# Reading a nanobody interface on a NUDIX protein, mutation by mutation

The starting design is a 123-residue nanobody that lays all three of its CDR loops against a NUDIX domain-containing protein from Bacillaceae. Its structures and outcomes are all computed, so every binding label here reflects an assessment of a predicted interface and no measurement.

Target: MGYCEDIREMIGDSPLIIVRPSVAIINYKEEIFLSQNVDGIWTIPGGTLQLNESVEECITRIVFENIGINIKALKLFGVYSGQELINRVDERYHTVAIGYLCTEYEGEITPESNQGIEAGFFRFNQ

Starting nanobody: QVQLQESGGGLVQAGDSLRLSCAASGRGFIIPEMGWFRQAPGKEREFVAASGLRTNLADSVKGRFTISRNNAKNTVYLQMNSLKPEDTAVYYCVASVLDERLRRFPGFLDQYWGQGTQVTVSS

Predicted complex (target, then binder):
Amino acid sequence: MGYCEDIREMIGDSPLIIVRPSVAIINYKEEIFLSQNVDGIWTIPGGTLQLNESVEECITRIVFENIGINIKALKLFGVYSGQELINRVDERYHTVAIGYLCTEYEGEITPESNQGIEAGFFRFNQ
Amino acid sequence: QVQLQESGGGLVQAGDSLRLSCAASGRGFIIPEMGWFRQAPGKEREFVAASGLRTNLADSVKGRFTISRNNAKNTVYLQMNSLKPEDTAVYYCVASVLDERLRRFPGFLDQYWGQGTQVTVSS
Repeated sequence: MGYCEDIREMIGDSPLIIVRPSVAIINYKEEIFLSQNVDGIWTIPGGTLQLNESVEECITRIVFENIGINIKALKLFGVYSGQELINRVDERYHTVAIGYLCTEYEGEITPESNQGIEAGFFRFNQ
Repeated sequence: QVQLQESGGGLVQAGDSLRLSCAASGRGFIIPEMGWFRQAPGKEREFVAASGLRTNLADSVKGRFTISRNNAKNTVYLQMNSLKPEDTAVYYCVASVLDERLRRFPGFLDQYWGQGTQVTVSS
């Protein structure tokens, strides 16, 4: 049971501010990794910050767990907040998002979907 | 700024075919998915088809409609065969768009909509 689930149990339906570290993973072909959630919304990888980890540790953890690669370097590109960061699926969560760029990693990303969730690399519109 | 332009609509008879096209214009964007929604008079807008890493079609059009995409031109096509009067609607092109300069948070890609093209199927 994670930190956010524990807090939700204590506060019910009241709004909760969460931190979401997120990462734009760029491969050698200059393509960005995106995934589609169950509501059809495309995103870069990200997760909810847990207790006792840094934002970079969170990114490294979620990328390894969900994608199976080891991040070697991260560069901050932005911090995002405000109304656009209210969670589209559950409006009881208001997000401060922290975006990182990753161009150095080890391992292979296999763009497969097992449960209707699609993910892959996309080239820029040139 | 991405702009979507639909074309190919018109008036046809039941059983006929039409091919809709939608071109996305603009530079500096990534468009992982393009697709079509439709809205009949007095009804809610409903999903028709989408082309991303794979294609999805609404149950009501499976077997009759197909969707394809030319990624180099950012153009999506909806081939509509065996048209029925029930297919009469305004068809809207939709695209999921990421600004490659990351000026907006890229964690939730924006959806852009075309102005729509009328398809009318008479009995």

Numbering runs sequentially along each chain and follows no antibody scheme. CDR1 covers a hydrophobic patch that includes the target's I32, L34, W42, F122 and F124. CDR2 sits beside the target's E118, while CDR3 stretches from F124 past W42 to F77, Y80 and L85. Each step mutates the nanobody and is compared with the current lead, initially this design.

## Step 1: E33->A

E33 in CDR1 hydrogen-bonds to the target's Q36 and lies against W42. What happens when it is cut back to alanine?

The variant is far less likely to bind, by the model, which cannot place it reliably. Alanine has neither the carboxylate for that bond nor much surface to offer the tryptophan, and either loss could matter.

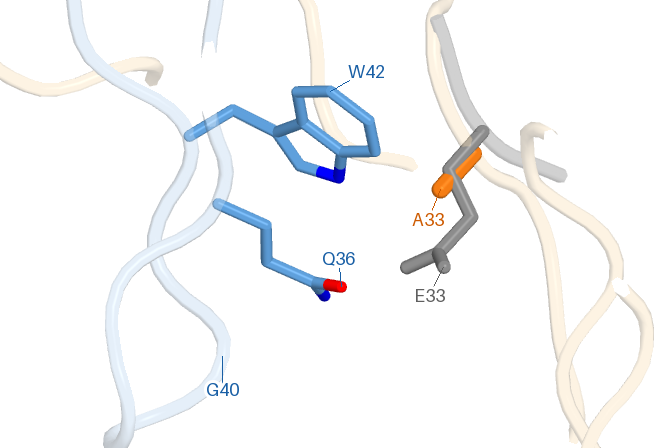
E33->A near the target's Q36 and W42, with the old side chain gray, the new one orange and target residues blue. These views use one predicted model apiece and draw its polar contacts as dashes; the text goes by what most predictions agree on, which may be fewer bonds.

## Step 2: F105->I

F105 in CDR3 nestles among the target's S22, Y80, L85 and A97. How does isoleucine, also hydrophobic, fare there?

Predicted affinity is much lower, and no dependable complex emerges. The site probably needs the reach and flat face of a ring, which a shorter, branched side chain lacks.

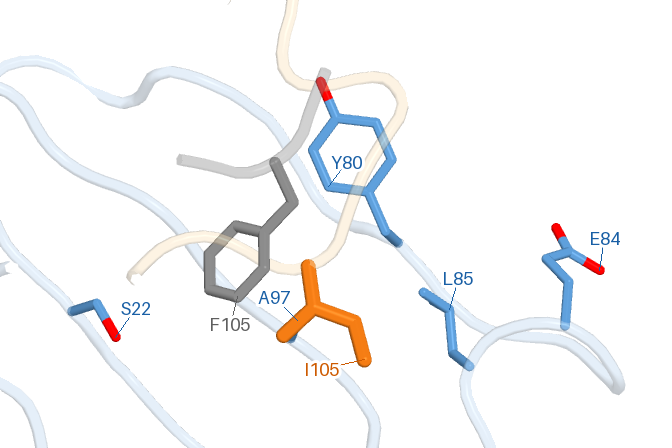
F105->I among the target's S22, Y80, L85 and A97.

## Step 3: L53->W

L53 in CDR2 touches the target's W42, E118, A119 and F122. What does a tryptophan do in its place?

It is predicted to be very harmful, leaving the binding mode uncertain. Leucine already has neighbors on several sides, so the much larger indole may not fit.

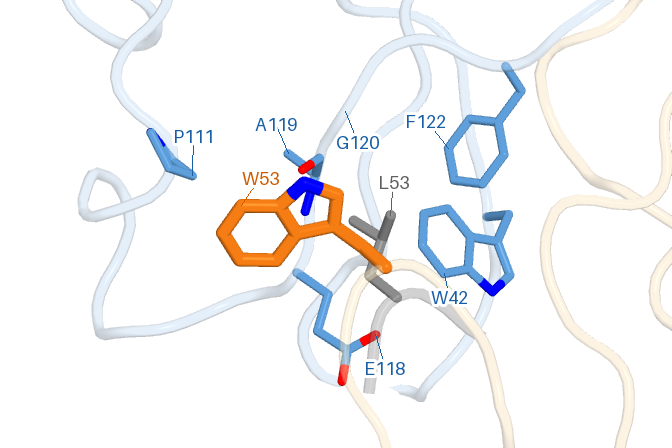
L53->W beside the target's W42, E118, A119 and F122.

## Step 4: F108->I

F108 in CDR3 rests against the target's I41 and T43. How does the exchange of a ring for isoleucine go at this position?

Predicted affinity is about the same. I108 finds different partners, touching the target's R88 and V89 and bonding to R88 through its backbone. This part of the loop seems able to settle in more than one way. With no gain, the lead keeps F108.

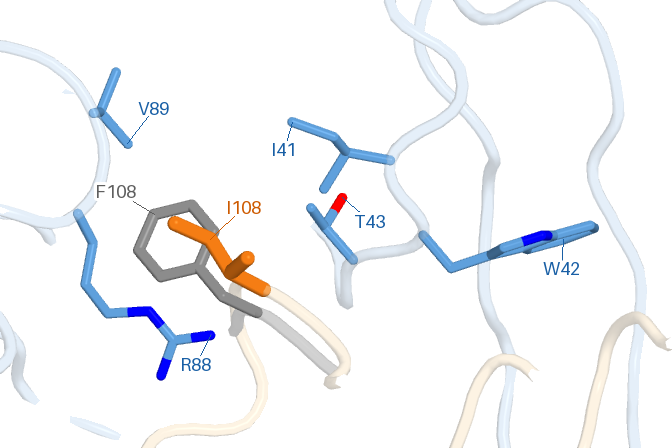
F108->I with the target's I41, T43, R88 and V89.

## Step 5: P32->K

P32 in CDR1 sits against the target's L34, W42 and F122. What follows if it becomes lysine?

The nanobody is predicted to bind far more weakly, with no trustworthy placement. A long, charged side chain is probably a poor match for this greasy patch, and the loop also loses proline's rigidity.

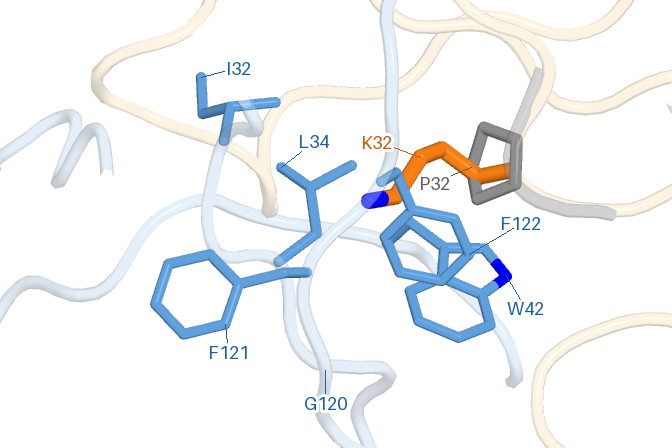
P32->K, laid onto the earlier design's pose, near the target's L34, W42 and F122.

## Step 6: F29->L

F29 in CDR1 only grazes the target's N125. Does leucine make a difference?

This variant is predicted to bind more tightly and becomes the current lead. L29 forms a main-chain hydrogen bond with the backbone of N125, and the neighboring G28 also bonds to that residue. The nanobody's E33 gains a hydrogen bond to the target's W42, and its L98 reaches F124. In exchange, L98 leaves the target's L34 and L102 leaves F77.

Since the new bond at position 29 uses the backbone, the benefit is probably indirect: a smaller side chain may let CDR1 lie closer to the target's C-terminal tail.

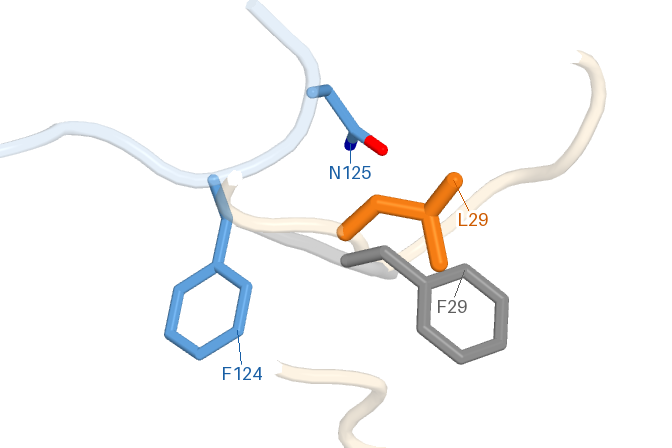
F29->L beside the target's F124 and N125.

## Step 7: P106->F

In the lead, which now carries L29, P106 in CDR3 touches the target's F77. What comes of putting another phenylalanine there?

Predicted affinity falls sharply, and the model finds no convincing arrangement. Aromatic rings can pair well, but this one may be too bulky, or proline may be needed to shape the loop beside the nanobody's F105.

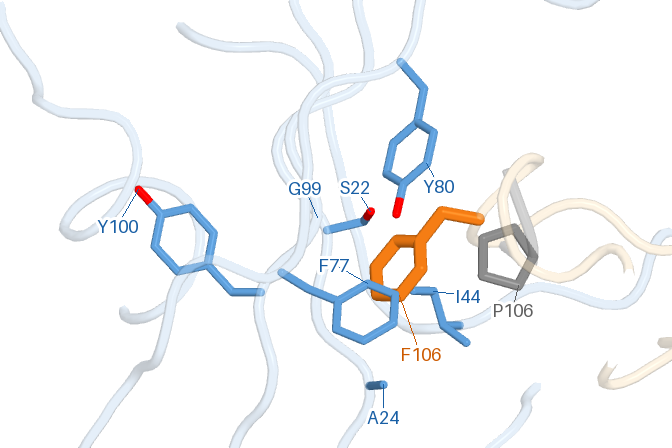
P106->F near the target's I44, F77 and Y80.

## Step 8: P32->V

P32 still meets the target's L34, W42 and F122. How does valine, nonpolar and close to proline in size, compare?

The variant is predicted to bind much worse and cannot be positioned with confidence. Lysine's charge is therefore unlikely to be the whole story at this position. Proline's ring shape or its restraint on the backbone may be what counts.

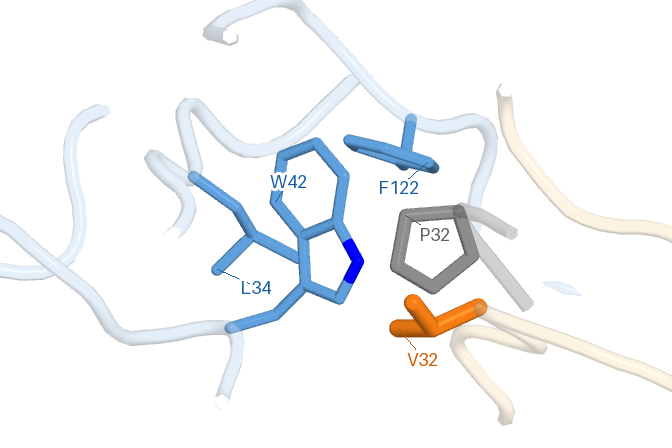
P32->V against the target's L34, W42 and F122.

## Step 9: L98->V

L98 in CDR3 contacts the target's I32 and F124. What is the effect of shortening it by one carbon?

The mutation is predicted to be strongly harmful, and the complex is left unresolved. Valine branches right next to the backbone, so it may fall short of these partners or alter the course of the loop.

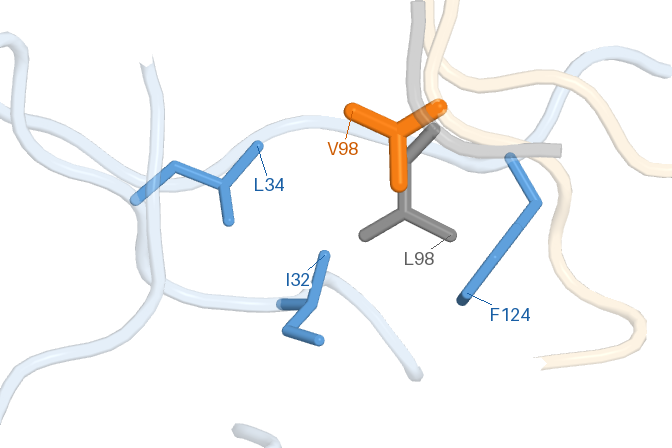
L98->V near the target's I32, L34 and F124.

## Step 10: L109->G

L109 in CDR3 leans on the target's L34 and W42, and its main chain hydrogen-bonds to that of W42. What happens with no side chain at all?

By the model, binding becomes far less likely, and no reliable structure results. Glycine could make the same backbone bond in principle, but it gives up the hydrophobic contact and probably loosens the segment.

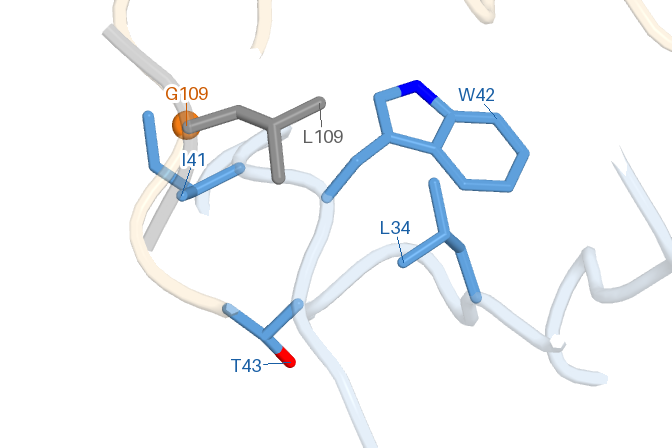
L109->G beside the target's L34, W42 and T43.

## Step 11: L109->A

Where does alanine stand as a replacement for the same leucine, with its contacts to the target's L34 and W42?

It is predicted to bind worse than the lead, though the drop is smaller than with glycine. A109 keeps the backbone bond and still touches W42, but no longer reaches L34. Nearby contacts shuffle: the nanobody's L98 moves from the target's F124 to L34, and its G107 bonds to T43, while its S96 loses W42. A methyl group seems enough to hold the arrangement together, with leucine filling the space better.

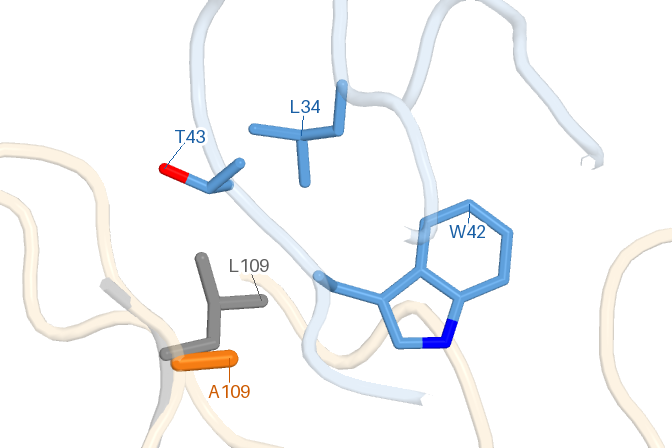
L109->A with the target's L34, W42 and T43.

## Step 12: G28->E

G28 in CDR1 hydrogen-bonds through its backbone to the target's N125. What does a glutamate bring?

Predicted affinity is far lower. E28 makes no lasting contact with the target, and the bonding of E33 to the target's W42 and the contact of L98 with F124 vanish, as does that of I30 with R123. Several of these arrived with L29, suggesting that glycine's small size or backbone freedom lets CDR1 adopt that fit.

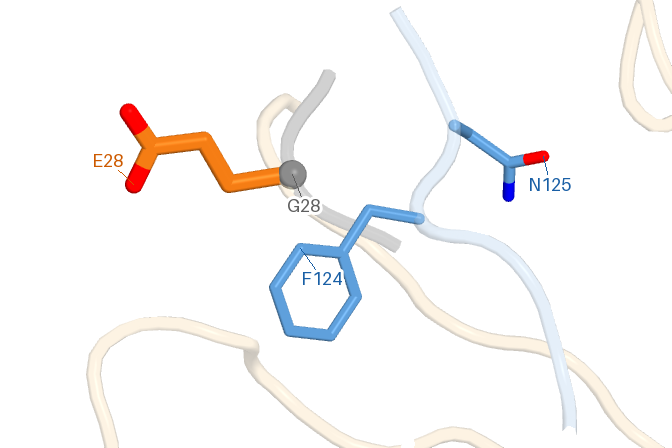
G28->E near the target's F124 and N125.

## Step 13: L109->H

L109 remains in the lead, against the target's L34 and W42. How does histidine's ring do here?

This nanobody is predicted to bind much more weakly, and its position is uncertain. Histidine has bulk but is polar and flat. Together with glycine and alanine, it suggests that the site wants a well-fitting aliphatic side chain.

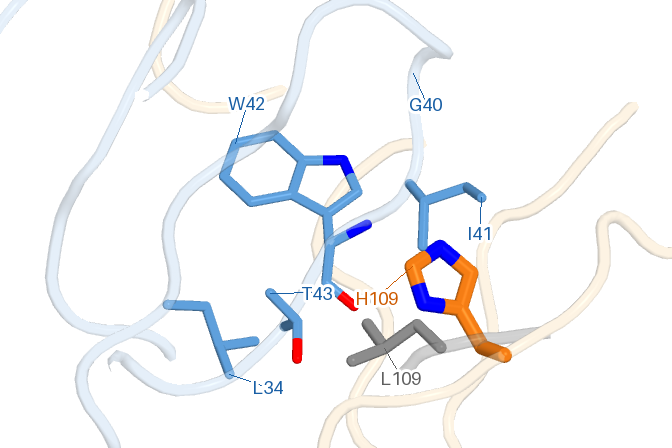
L109->H next to the target's L34, I41 and W42.

## Step 14: P32->A

What if P32, on the patch formed by the target's L34, W42 and F122, becomes a small alanine?

The variant is predicted to bind far worse. A32 still touches W42 and F122 but misses L34. Losses spread to the nanobody's I30, E33 and R54, which give up, respectively, a contact with the target's R123, a hydrogen bond to W42 and a salt bridge with E118. Charged, branched and small replacements all fare badly, so proline probably organizes the loop as well as filling space.

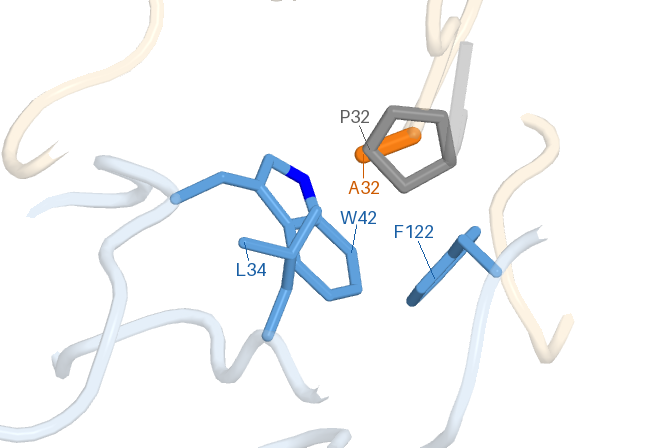
P32->A facing the target's L34, W42 and F122.

## Step 15: R54->S

R54 in CDR2 lies along the target's E118 and forms a salt bridge with it. What changes with serine?

Predicted affinity hardly moves, and the lead stays as it is. S54 hydrogen-bonds to E118 instead. That may compensate, or the salt bridge may be worth little, as is common where water competes for the charges.

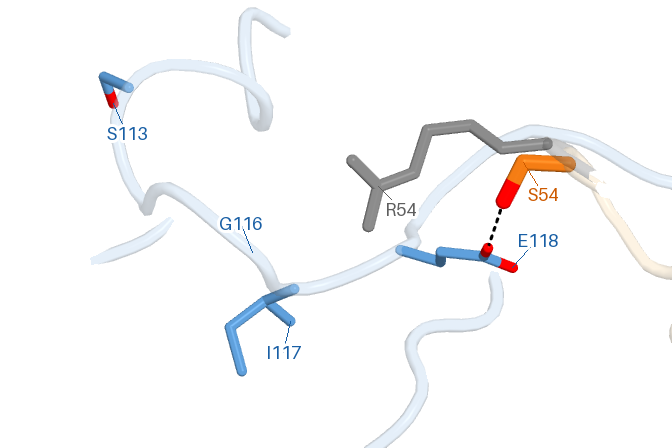
R54->S near the target's G116 and E118.

## Step 16: R54->Y

And how does tyrosine compare with the arginine that pairs with the target's E118?

The swap is predicted to be harmless but no improvement, so R54 stays. Y54 rests against E118 and bonds to it through the backbone, while the nanobody's L53 loses touch with the target's W42. With such different residues performing alike, position 54 appears not to need a positive charge.

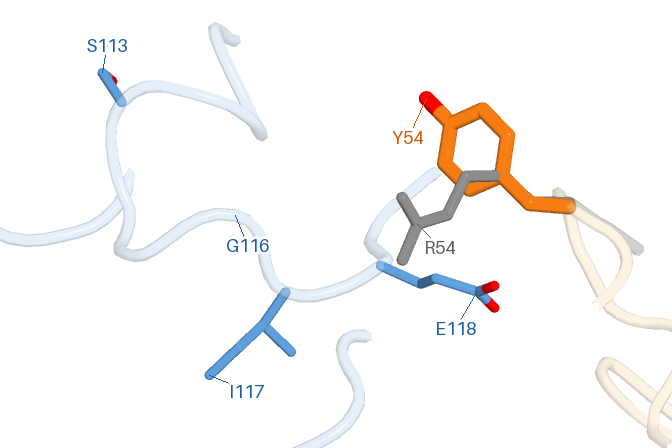
R54->Y near the target's G116 and E118.

## Step 17: E100->R

E100 in CDR3 lies against the target's F124. What does reversing its charge do?

Predicted affinity is higher, and this variant, carrying both L29 and R100, becomes the current lead. R100 touches the same F124, so the contacts alone do not explain the gain. Arginine may interact favorably with the aromatic face, or suit a target that is acidic overall.

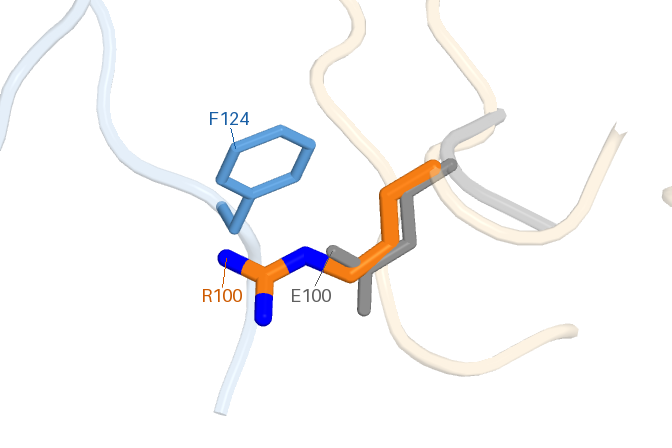
E100->R beside the target's F124.

## Step 18: L98->V

With R100 in place, L98 touches the target's F124 but no longer I32. How does valine fare in this setting?

Once more the variant is much less likely to bind, by the model. V98 does reach F124, but the nanobody's E33 loses its hydrogen bond to the target's W42. The result in both backgrounds suggests that leucine supports the surrounding interface in a way valine cannot, even when the direct contact survives.

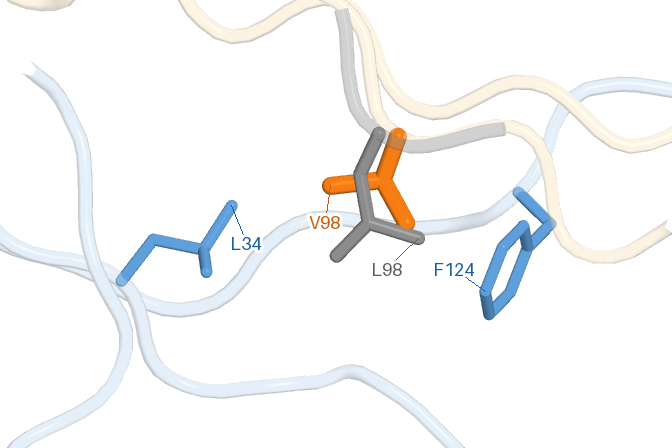
L98->V near the target's L34 and F124.

## What this target wants from a binder

The best design overall combines F29->L and E100->R. It is predicted to bind far more tightly than the starting nanobody, and its interface is modelled with confidence.

Final nanobody: QVQLQESGGGLVQAGDSLRLSCAASGRGLIIPEMGWFRQAPGKEREFVAASGLRTNLADSVKGRFTISRNNAKNTVYLQMNSLKPEDTAVYYCVASVLDRRLRRFPGFLDQYWGQGTQVTVSS

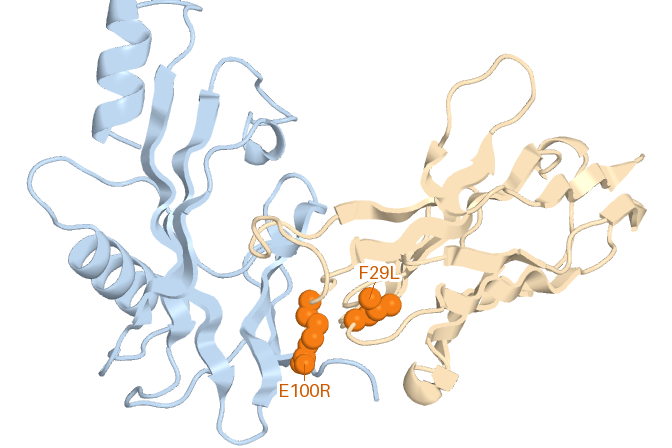
The final complex, with the target pale blue, the nanobody pale orange and the side chains that differ from the start as orange spheres.

The predictions favor a close hydrophobic fit around the target's W42, F122 and F124. On the nanobody, that means proline at 32 and leucine at 53, 98 and 109, with L109 also pairing its backbone with W42. E33 supplies hydrogen bonds to the target's Q36 and W42 and is preferred to alanine, despite lying near the like-charged E118. Farther along CDR3, the model favors aromatic F105 against the target's Y80 and L85, followed by compact P106 against F77.

At the target's tail, the predictions favor glycine at nanobody position 28 and leucine at 29, whose backbones bond to N125, and arginine over glutamate at 100, beside F124. Positions 54 and 108 tolerate the replacements tried. The changes to avoid, by the model, are replacing either proline or G28, adding a large ring at 53, trimming 33, 98, 105 or 109, and putting polar residues into the hydrophobic contacts at 32 and 109.